# Designing a minibinder against a hemerythrin-like protein

The target is a hemerythrin-like metal-binding protein from Chromatiaceae.

Target sequence: MTRLLAWHDEWSLNIDVLDAEHRGLIEHLADICHRFGPEASPRRSGDAYALIDALSDLGEAVREHFKREEELMQTVGYEDIAEHRTEHALLMAEYTDQLRRWRAEGIDVFDEEAQDNARDWILDHILGADRDFAKAFHEIEDHLPAPDHPHDVEERSRLNAARRYP

Starting binder sequence: QFFLPADSIYRHFSIVARFLLKKGKLSKENYDEFMSYLTKAYEEAGGGEIDYDEVLDVLRELIKKSQ

The two are predicted to dock like this:
Amino acid sequence: MTRLLAWHDEWSLNIDVLDAEHRGLIEHLADICHRFGPEASPRRSGDAYALIDALSDLGEAVREHFKREEELMQTVGYEDIAEHRTEHALLMAEYTDQLRRWRAEGIDVFDEEAQDNARDWILDHILGADRDFAKAFHEIEDHLPAPDHPHDVEERSRLNAARRYP
Amino acid sequence: QFFLPADSIYRHFSIVARFLLKKGKLSKENYDEFMSYLTKAYEEAGGGEIDYDEVLDVLRELIKKSQ
Repeated sequence: MTRLLAWHDEWSLNIDVLDAEHRGLIEHLADICHRFGPEASPRRSGDAYALIDALSDLGEAVREHFKREEELMQTVGYEDIAEHRTEHALLMAEYTDQLRRWRAEGIDVFDEEAQDNARDWILDHILGADRDFAKAFHEIEDHLPAPDHPHDVEERSRLNAARRYP
Repeated sequence: QFFLPADSIYRHFSIVARFLLKKGKLSKENYDEFMSYLTKAYEEAGGGEIDYDEVLDVLRELIKKSQ
């Protein structure tokens, strides 16, 4: 039932904070699929309102992700930020139009076609322009001198290097 | 408010801060202050999570001080 959408490792940008946010969006969509899909428990009063509200909340979560992403791009001076903002605006306009159609249709079941459309909409973001930014960010990382002690998760035990050098 | 694993936050923002230092957008003094803050936040998290938005706010204030 909730296995229609799950995170796939090939969607990783190898940037932990972006991957975590993208995974959270996928899990948010998966929760909606579970709660309102064809196999969910039927006949809740107000299910059409609840589904539309849930889909609207997902849209707002994506909008906040776009804002946070653009703030990072601005902070590091990403050259193609204007093009990236334009893509974000187009994706949000597409979702807003789709949400308007769903509301007008009065959907109360998040059927397979709607689930596929929402999944594809999120993946267009992850597999599209974000890969270009990820490449630029990795180029930044590759050209930085290594610190005396590594800073990543795999090197957490090395952050205690003072214990190794009495 | 956006909580992420402390290890991810530390690695991400140390990369960003070192880049800003290299580009002259962050003075050495403010870079050192930021890294002290980030290291303390990491240690206090104790393997938990740190709010991404809070760390970015601190960094952006130090960028402003460096201008």

All structures and outcomes below are computed predictions, and none has been verified by experiment.

## Trial 1: I9H, R11N, F19V

In the starting binder, all three residues lie in helix 1. I9 grazes target V17, R11 has no lasting partner, and F19 rests against target V76 and I140.

The mutations are predicted to weaken binding drastically, and the model cannot place the binder reliably. Valine may be too short to fill the space of F19, or histidine may fit poorly near target V17, but the effects cannot be separated. The starting design remains the current lead.

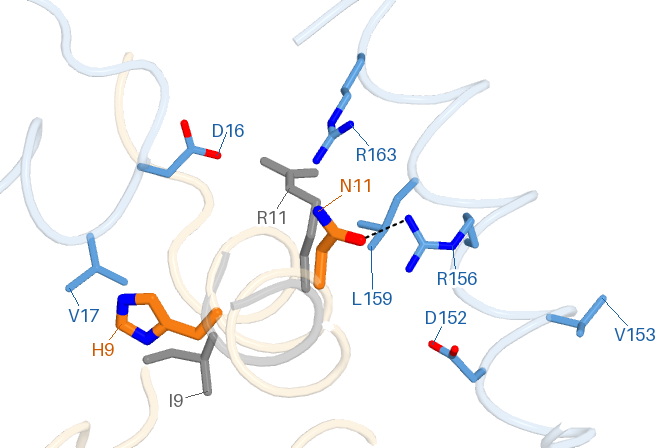
Binder mutations R11N and I9H near target D16, V17 and R156, with old side chains in gray, new ones in orange and target residues in blue. These views use one predicted model apiece and draw its polar contacts as dashes; the discussion ignores those that don't recur across predictions.

## Trial 2: H12L

Binder H12, in helix 1, sits against three hydrophobic target residues: V17, L72 and F137.

Leucine here is predicted to improve binding, and the variant becomes the current lead. L12 keeps the same partners, probably suiting them better because it has no polar nitrogens to bury. Elsewhere, binder R60 reaches target E71, while binder S8 loses its hydrogen bond to target D16.

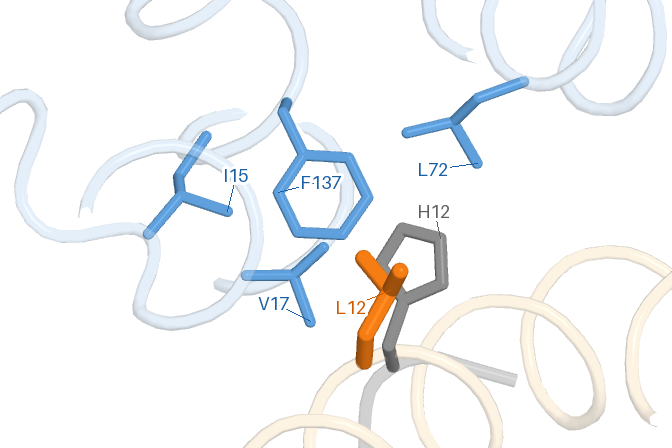
Binder mutation H12L among target V17, L72 and F137.

## Trial 3: V16T, Y42H, E43L

Binder V16, in helix 1, contacts target V76 and F137. In helix 2, Y42 has no regular partner and E43 only brushes target H151.

This combination is computed to be strongly unfavorable and is dropped. T16 keeps target V76 but loses F137, neither helix 2 replacement engages the target, and binder R60 loses its packing with target E71. A hydroxyl in place of a methyl on a hydrophobic surface is a plausible cause, though V16T is not tested alone.

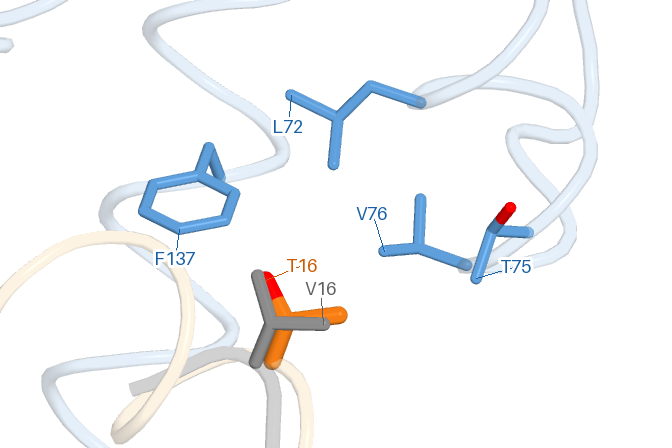
Binder mutation V16T beside target V76 and F137.

## Trial 4: R11G, D32Q, R60L

In the current lead, R11 forms a salt bridge with target E141 and lies against L159. Binder D32, in helix 2, skims target H149, and binder R60, in helix 3, pairs with target E71.

Predicted binding is essentially unchanged, so the lead stays. G11 and Q32 make no stable contacts, and L60 only grazes target T75. Both salt bridges go, as does another between binder K28 and target D148. These charge pairs appear dispensable, perhaps because water competes for them.

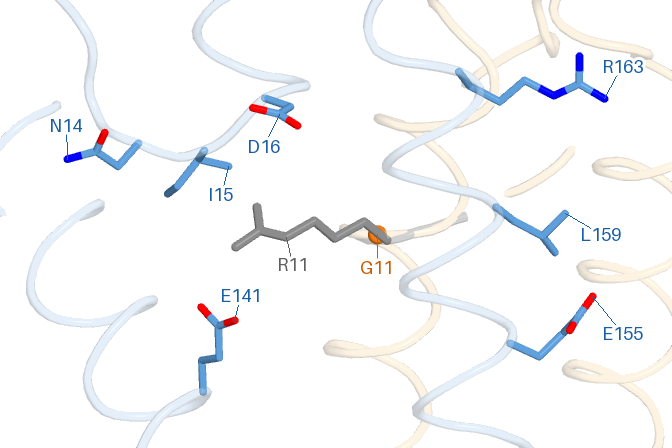
Binder mutation R11G near target E141 and L159.

## Trial 5: R18E, F19L, Y52W

Binder R18 lies along target L144 and P147, close to the like charge of target R156. Binder F19 covers target V76, I140 and L144, while binder Y52, in helix 3, meets target V17 and R68.

The set is computed to be neutral and is not kept. The binder settles differently: E18 contacts target L144 and P145, L19 retains V76 and I140, and W52 adds L72 and a hydrogen bond to E71. These gains may be offset by losses, including the contact between binder V16 and target F137.

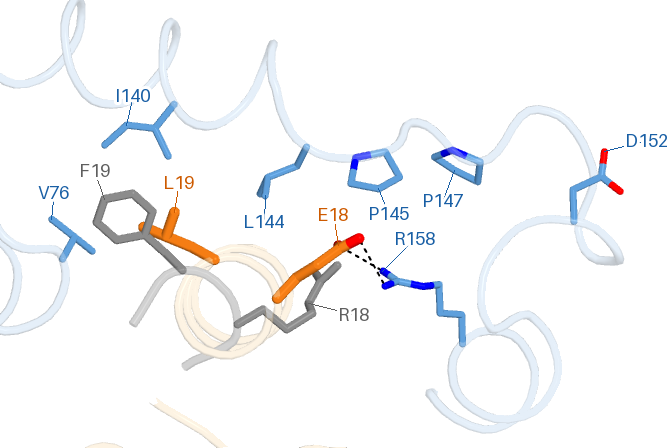
Binder mutations R18E and F19L with target V76, I140, L144 and P145.

## Trial 6: V16I, R18K, Y31F

Binder V16 touches target V76 and F137, and binder R18 touches target L144 and P147. In helix 2, Y31 lightly contacts target D148 and H149.

The variant is predicted to bind more weakly and is set aside. I16 adds target L72, K18 gains a salt bridge to D148 and a hydrogen bond to the A146 backbone, and F31 loses touch with the target. The binder also moves, separating its I15 from target L144 and its F19 from target V76. The bulkier isoleucine may displace helix 1, in which case the new contacts come at the expense of a better fit.

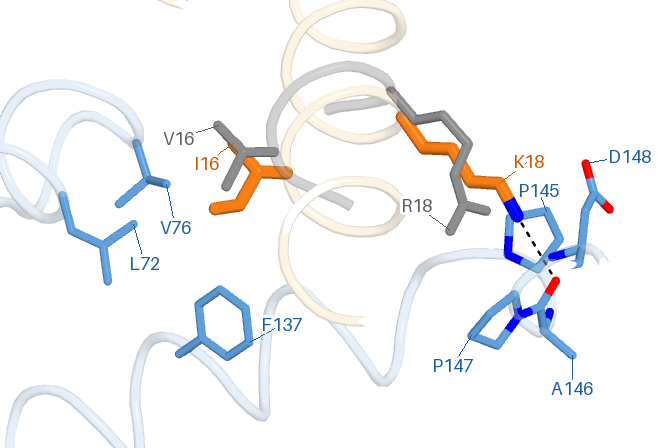
Binder mutations R18K and V16I with target L72, V76, F137, A146 and D148.

## Trial 7: R11K, L20Y, Y31L

Binder R11 pairs with target E141 and touches L159. Binder L20, in helix 1, makes glancing contact with target T75, as binder Y31 does with target D148 and H149.

Together these are predicted to impair binding severely, leaving no dependable model of the complex, and the lead stands. Since even glycine was tolerated at position 11, suspicion falls more on crowding by Y20 or the loss of Y31, which is also replaced in trial 6.

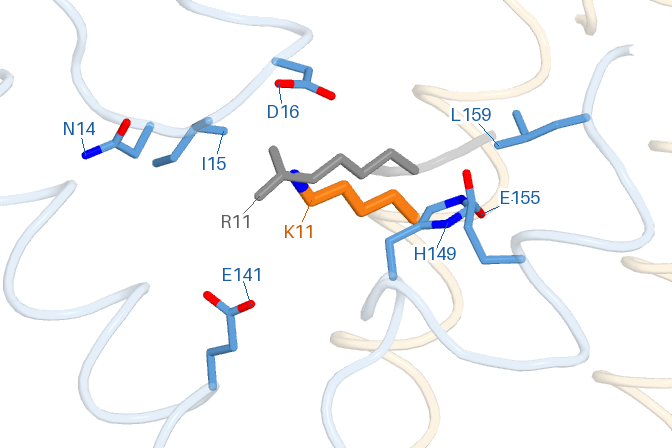
Binder mutation R11K near target E141 and L159.

## Trial 8: I9F, V16A, R60K

Binder I9 sits at the edge of target V17, binder V16 rests on target V76 and F137, and binder R60 forms a salt bridge with target E71.

The result is computed to be highly unfavorable, with no trustworthy placement of the binder, and the mutations are discarded. Alanine could leave a gap at position 16, and a ring could be too bulky at position 9, as in trial 1. Neither explanation is isolated.

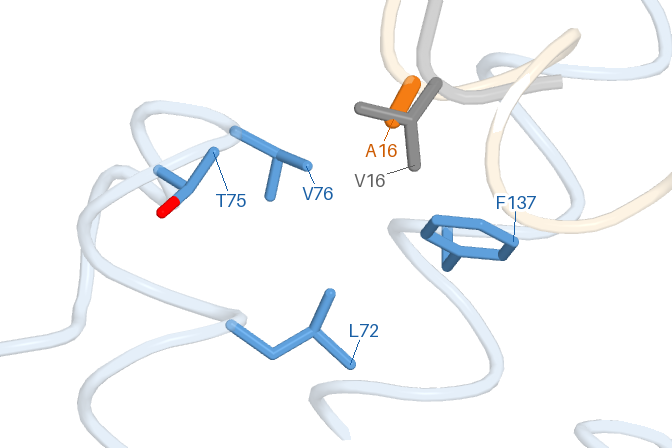
Binder mutation V16A near target L72, V76 and F137.

## Trial 9: F19H, K22Q, S36D

Binder F19 contacts target V76, I140 and L144, and nearby K22 donates a hydrogen bond to the backbone of target H143. Binder S36, in helix 2, has no consistent partner.

These mutations are predicted to strengthen binding, and all three enter the current lead. H19 still lies against target V76 and I140 and adds a hydrogen bond to the V76 backbone. Q22 only skims target H143, L144 and P145, and D36 skims H149. Binder L20 and L56 now both rest against target T75. Histidine's mix of packing and polarity may help, but the credit belongs to the group.

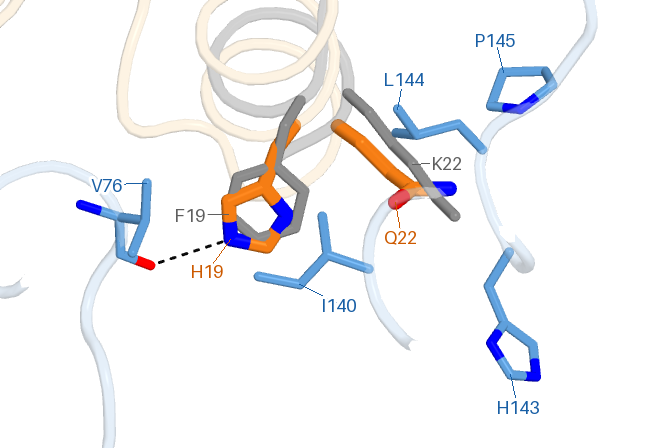
Binder mutations F19H and K22Q with target V76, I140, H143 and L144.

## Trial 10: S8A, L56M, R60Q

Binder S8, in helix 1, brushes target D16 and V17. In helix 3, L56 lies against target E71 and T75, which R60 now only grazes.

The new design is predicted to bind more tightly and takes over as the current lead. A8 sits more snugly against target D16 and V17, M56 contacts E71 and L72, and Q60 forms a hydrogen bond with T75. Binder L4 also gains target E21. Flexible methionine may reach the hydrophobic surface more easily while glutamine satisfies its polar edge, although their separate shares are unknown.

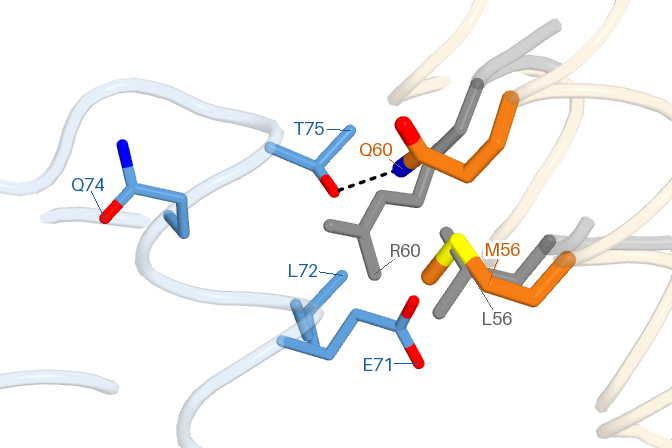
Binder mutations L56M and R60Q beside target E71, L72 and T75.

## Trial 11: H19Y, L62H, K64A

Binder H19 touches target V76 and I140 and hydrogen-bonds to the V76 backbone. Binder L62 and K64, in helix 3, do not engage the target.

Little change in binding is predicted, and the lead is retained. Y19 gives up the hydrogen bond but reaches target L144, possibly an even trade. H62 and A64 find no partners, while binder Y31 gains a hydrogen bond to target D148.

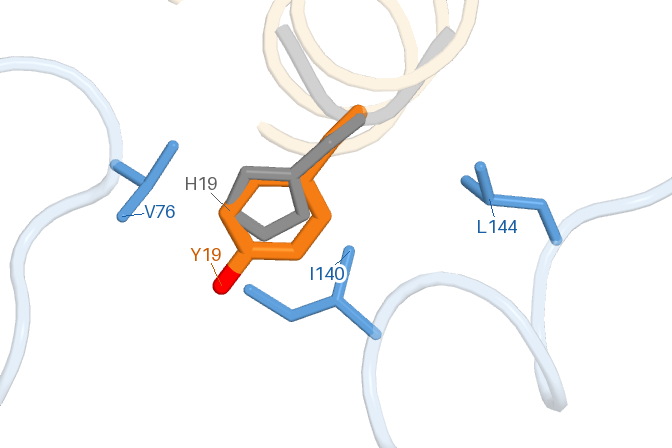
Binder mutation H19Y with target V76, I140 and L144.

## Trial 12: I9V, R11V, Y52F

Binder I9 grazes target V17, binder R11 now pairs with target D16, and binder Y52 lies against target V17 and R68.

The computed effect is neutral, so none is carried forward. V9 and F52 keep their predecessors' contacts, suggesting that the ring of residue 52 matters more than its hydroxyl. V11 exchanges the salt bridge for contact with target V153 and S157.

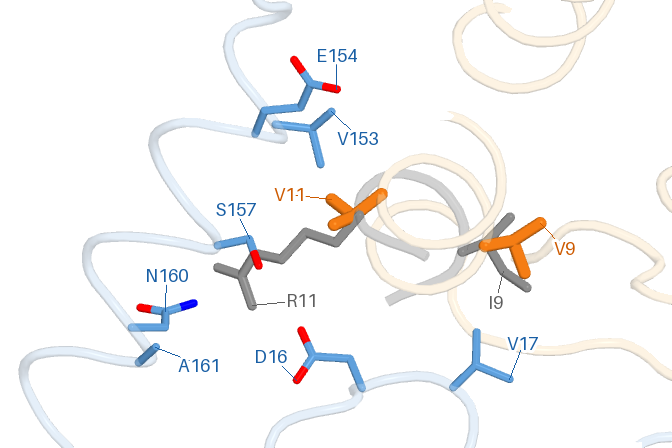
Binder mutations R11V and I9V near target D16, V17, V153 and S157.

## Trial 13: G47S

Binder G47 lies in a loop and has no sustained contact with the target.

Serine leaves predicted binding about where it was and is not adopted. It makes no contact either, which probably explains the indifference.

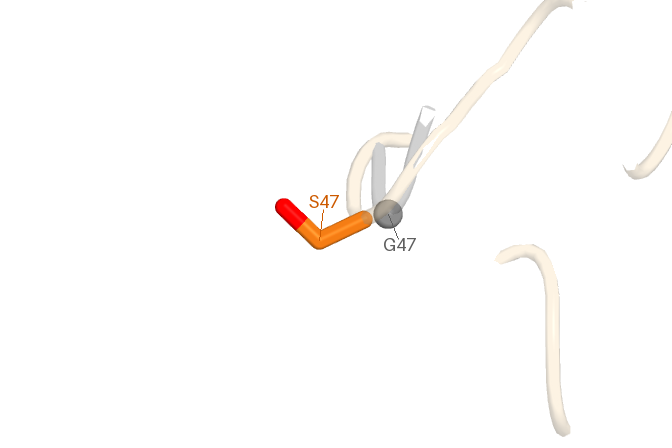
Binder mutation G47S, with the old binder laid onto the new pose and no target residue close enough to draw.

## Trial 14: D7N, Y10V, E43N

Binder Y10, in helix 1, forms a hydrogen bond with target D152. Binder D7 and E43 have no regular partners.

The variant is predicted to bind about as well as the current lead, which stays. V10 touches target V153, N43 hydrogen-bonds to target S157, and N7 remains free. Binder L4 and A8 lose target E21 and V17, respectively, so gains and losses may cancel.

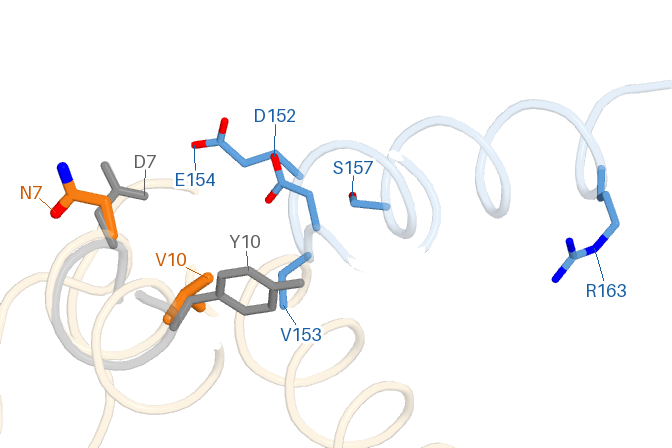
Binder mutations Y10V and D7N near target D152, V153 and S157.

## Trial 15: Y42W

Binder Y42, in helix 2, makes no persistent contact with the target.

Tryptophan is computed to make no appreciable difference and is not kept. Its larger ring reaches target R156, but this peripheral contact apparently adds little.

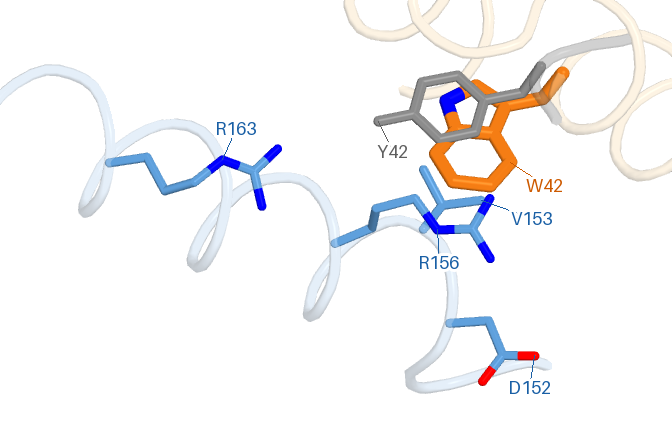
Binder mutation Y42W near target R156.

## Trial 16: Q22M

Binder Q22 lightly touches target H143, L144 and P145.

Predicted binding holds steady, and glutamine stays. M22 makes firmer contact with target L144 and P145, yet this loop may be too exposed to reward a more hydrophobic side chain.

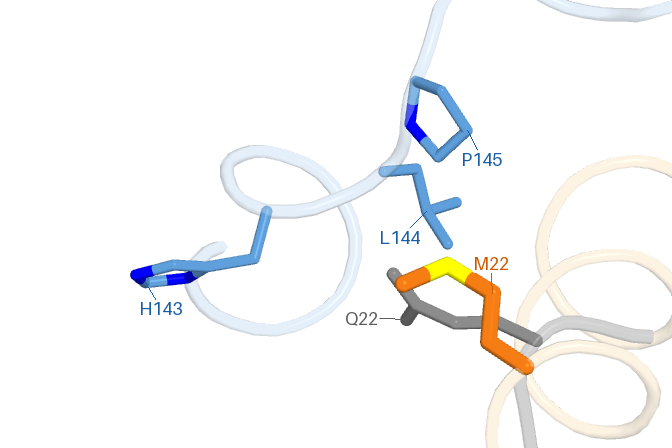
Binder mutation Q22M beside target H143, L144 and P145.

## Trial 17: A8S, H19Y, K65A

Binder A8 rests against target D16 and V17, and binder H19 contacts target I140 and V76, including its backbone. Binder K65, in helix 3, has no partner.

The mutations are computed to be neutral and are left out. S8 keeps both contacts, Y19 again trades the hydrogen bond for target L144, and A65 touches nothing. Tolerance of serine hints that trial 10 owes more to its helix 3 mutations than to S8A.

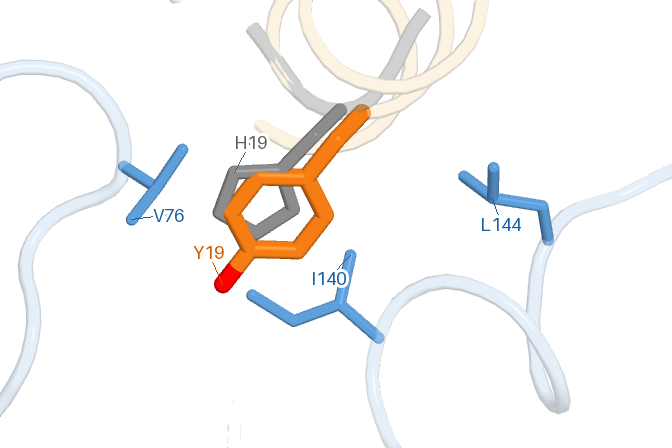
Binder mutation H19Y beside target V76, I140 and L144.

## What the target wants from a binder

The best design comes from trial 10 and carries S8A, H12L, F19H, K22Q, S36D, L56M and R60Q. It is predicted to bind far more tightly than the start, with a confidently modelled interface.

Final binder sequence: QFFLPADAIYRLFSIVARHLLQKGKLSKENYDEFMDYLTKAYEEAGGGEIDYDEVMDVLQELIKKSQ

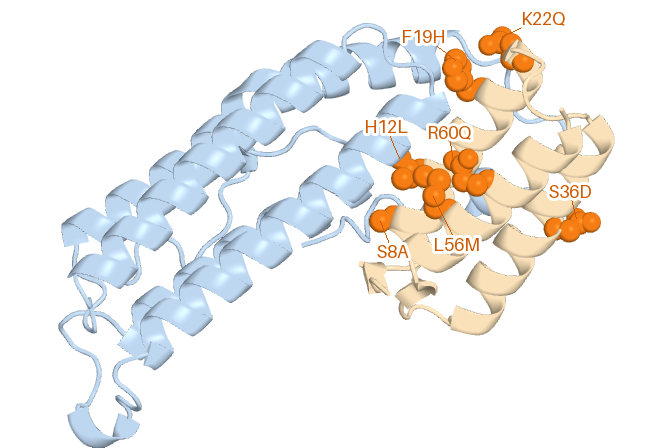
The final complex, with the target in pale blue, the binder in pale orange and side chains that differ from the start as orange spheres.

The predictions favor covering the hydrophobic surface of target V17, L72, V76, F137 and I140 with the binder's helix 1. Leucine at binder position 12 has the clearest support, being the only gain from a single mutation. Binder I15 and V16 flank target F137, and every trial replacing V16 fares worse, though always alongside other mutations. Binder position 19 accepts histidine, tyrosine, phenylalanine or leucine, with histidine adding a backbone hydrogen bond.

Around this core, the predictions favor a small residue at binder position 8 and an aromatic ring at 52, which joins binder F2 against target R68. Methionine at 56 with glutamine at 60 suits target E71, L72 and T75.

The changes to avoid, inferred from combined mutations, are rings at binder position 9, valine at 19, tyrosine at 20 and replacement of V16 or Y31. Peripheral salt bridges appear expendable, and extra contacts from binder positions 22 and 42 bring no predicted gain.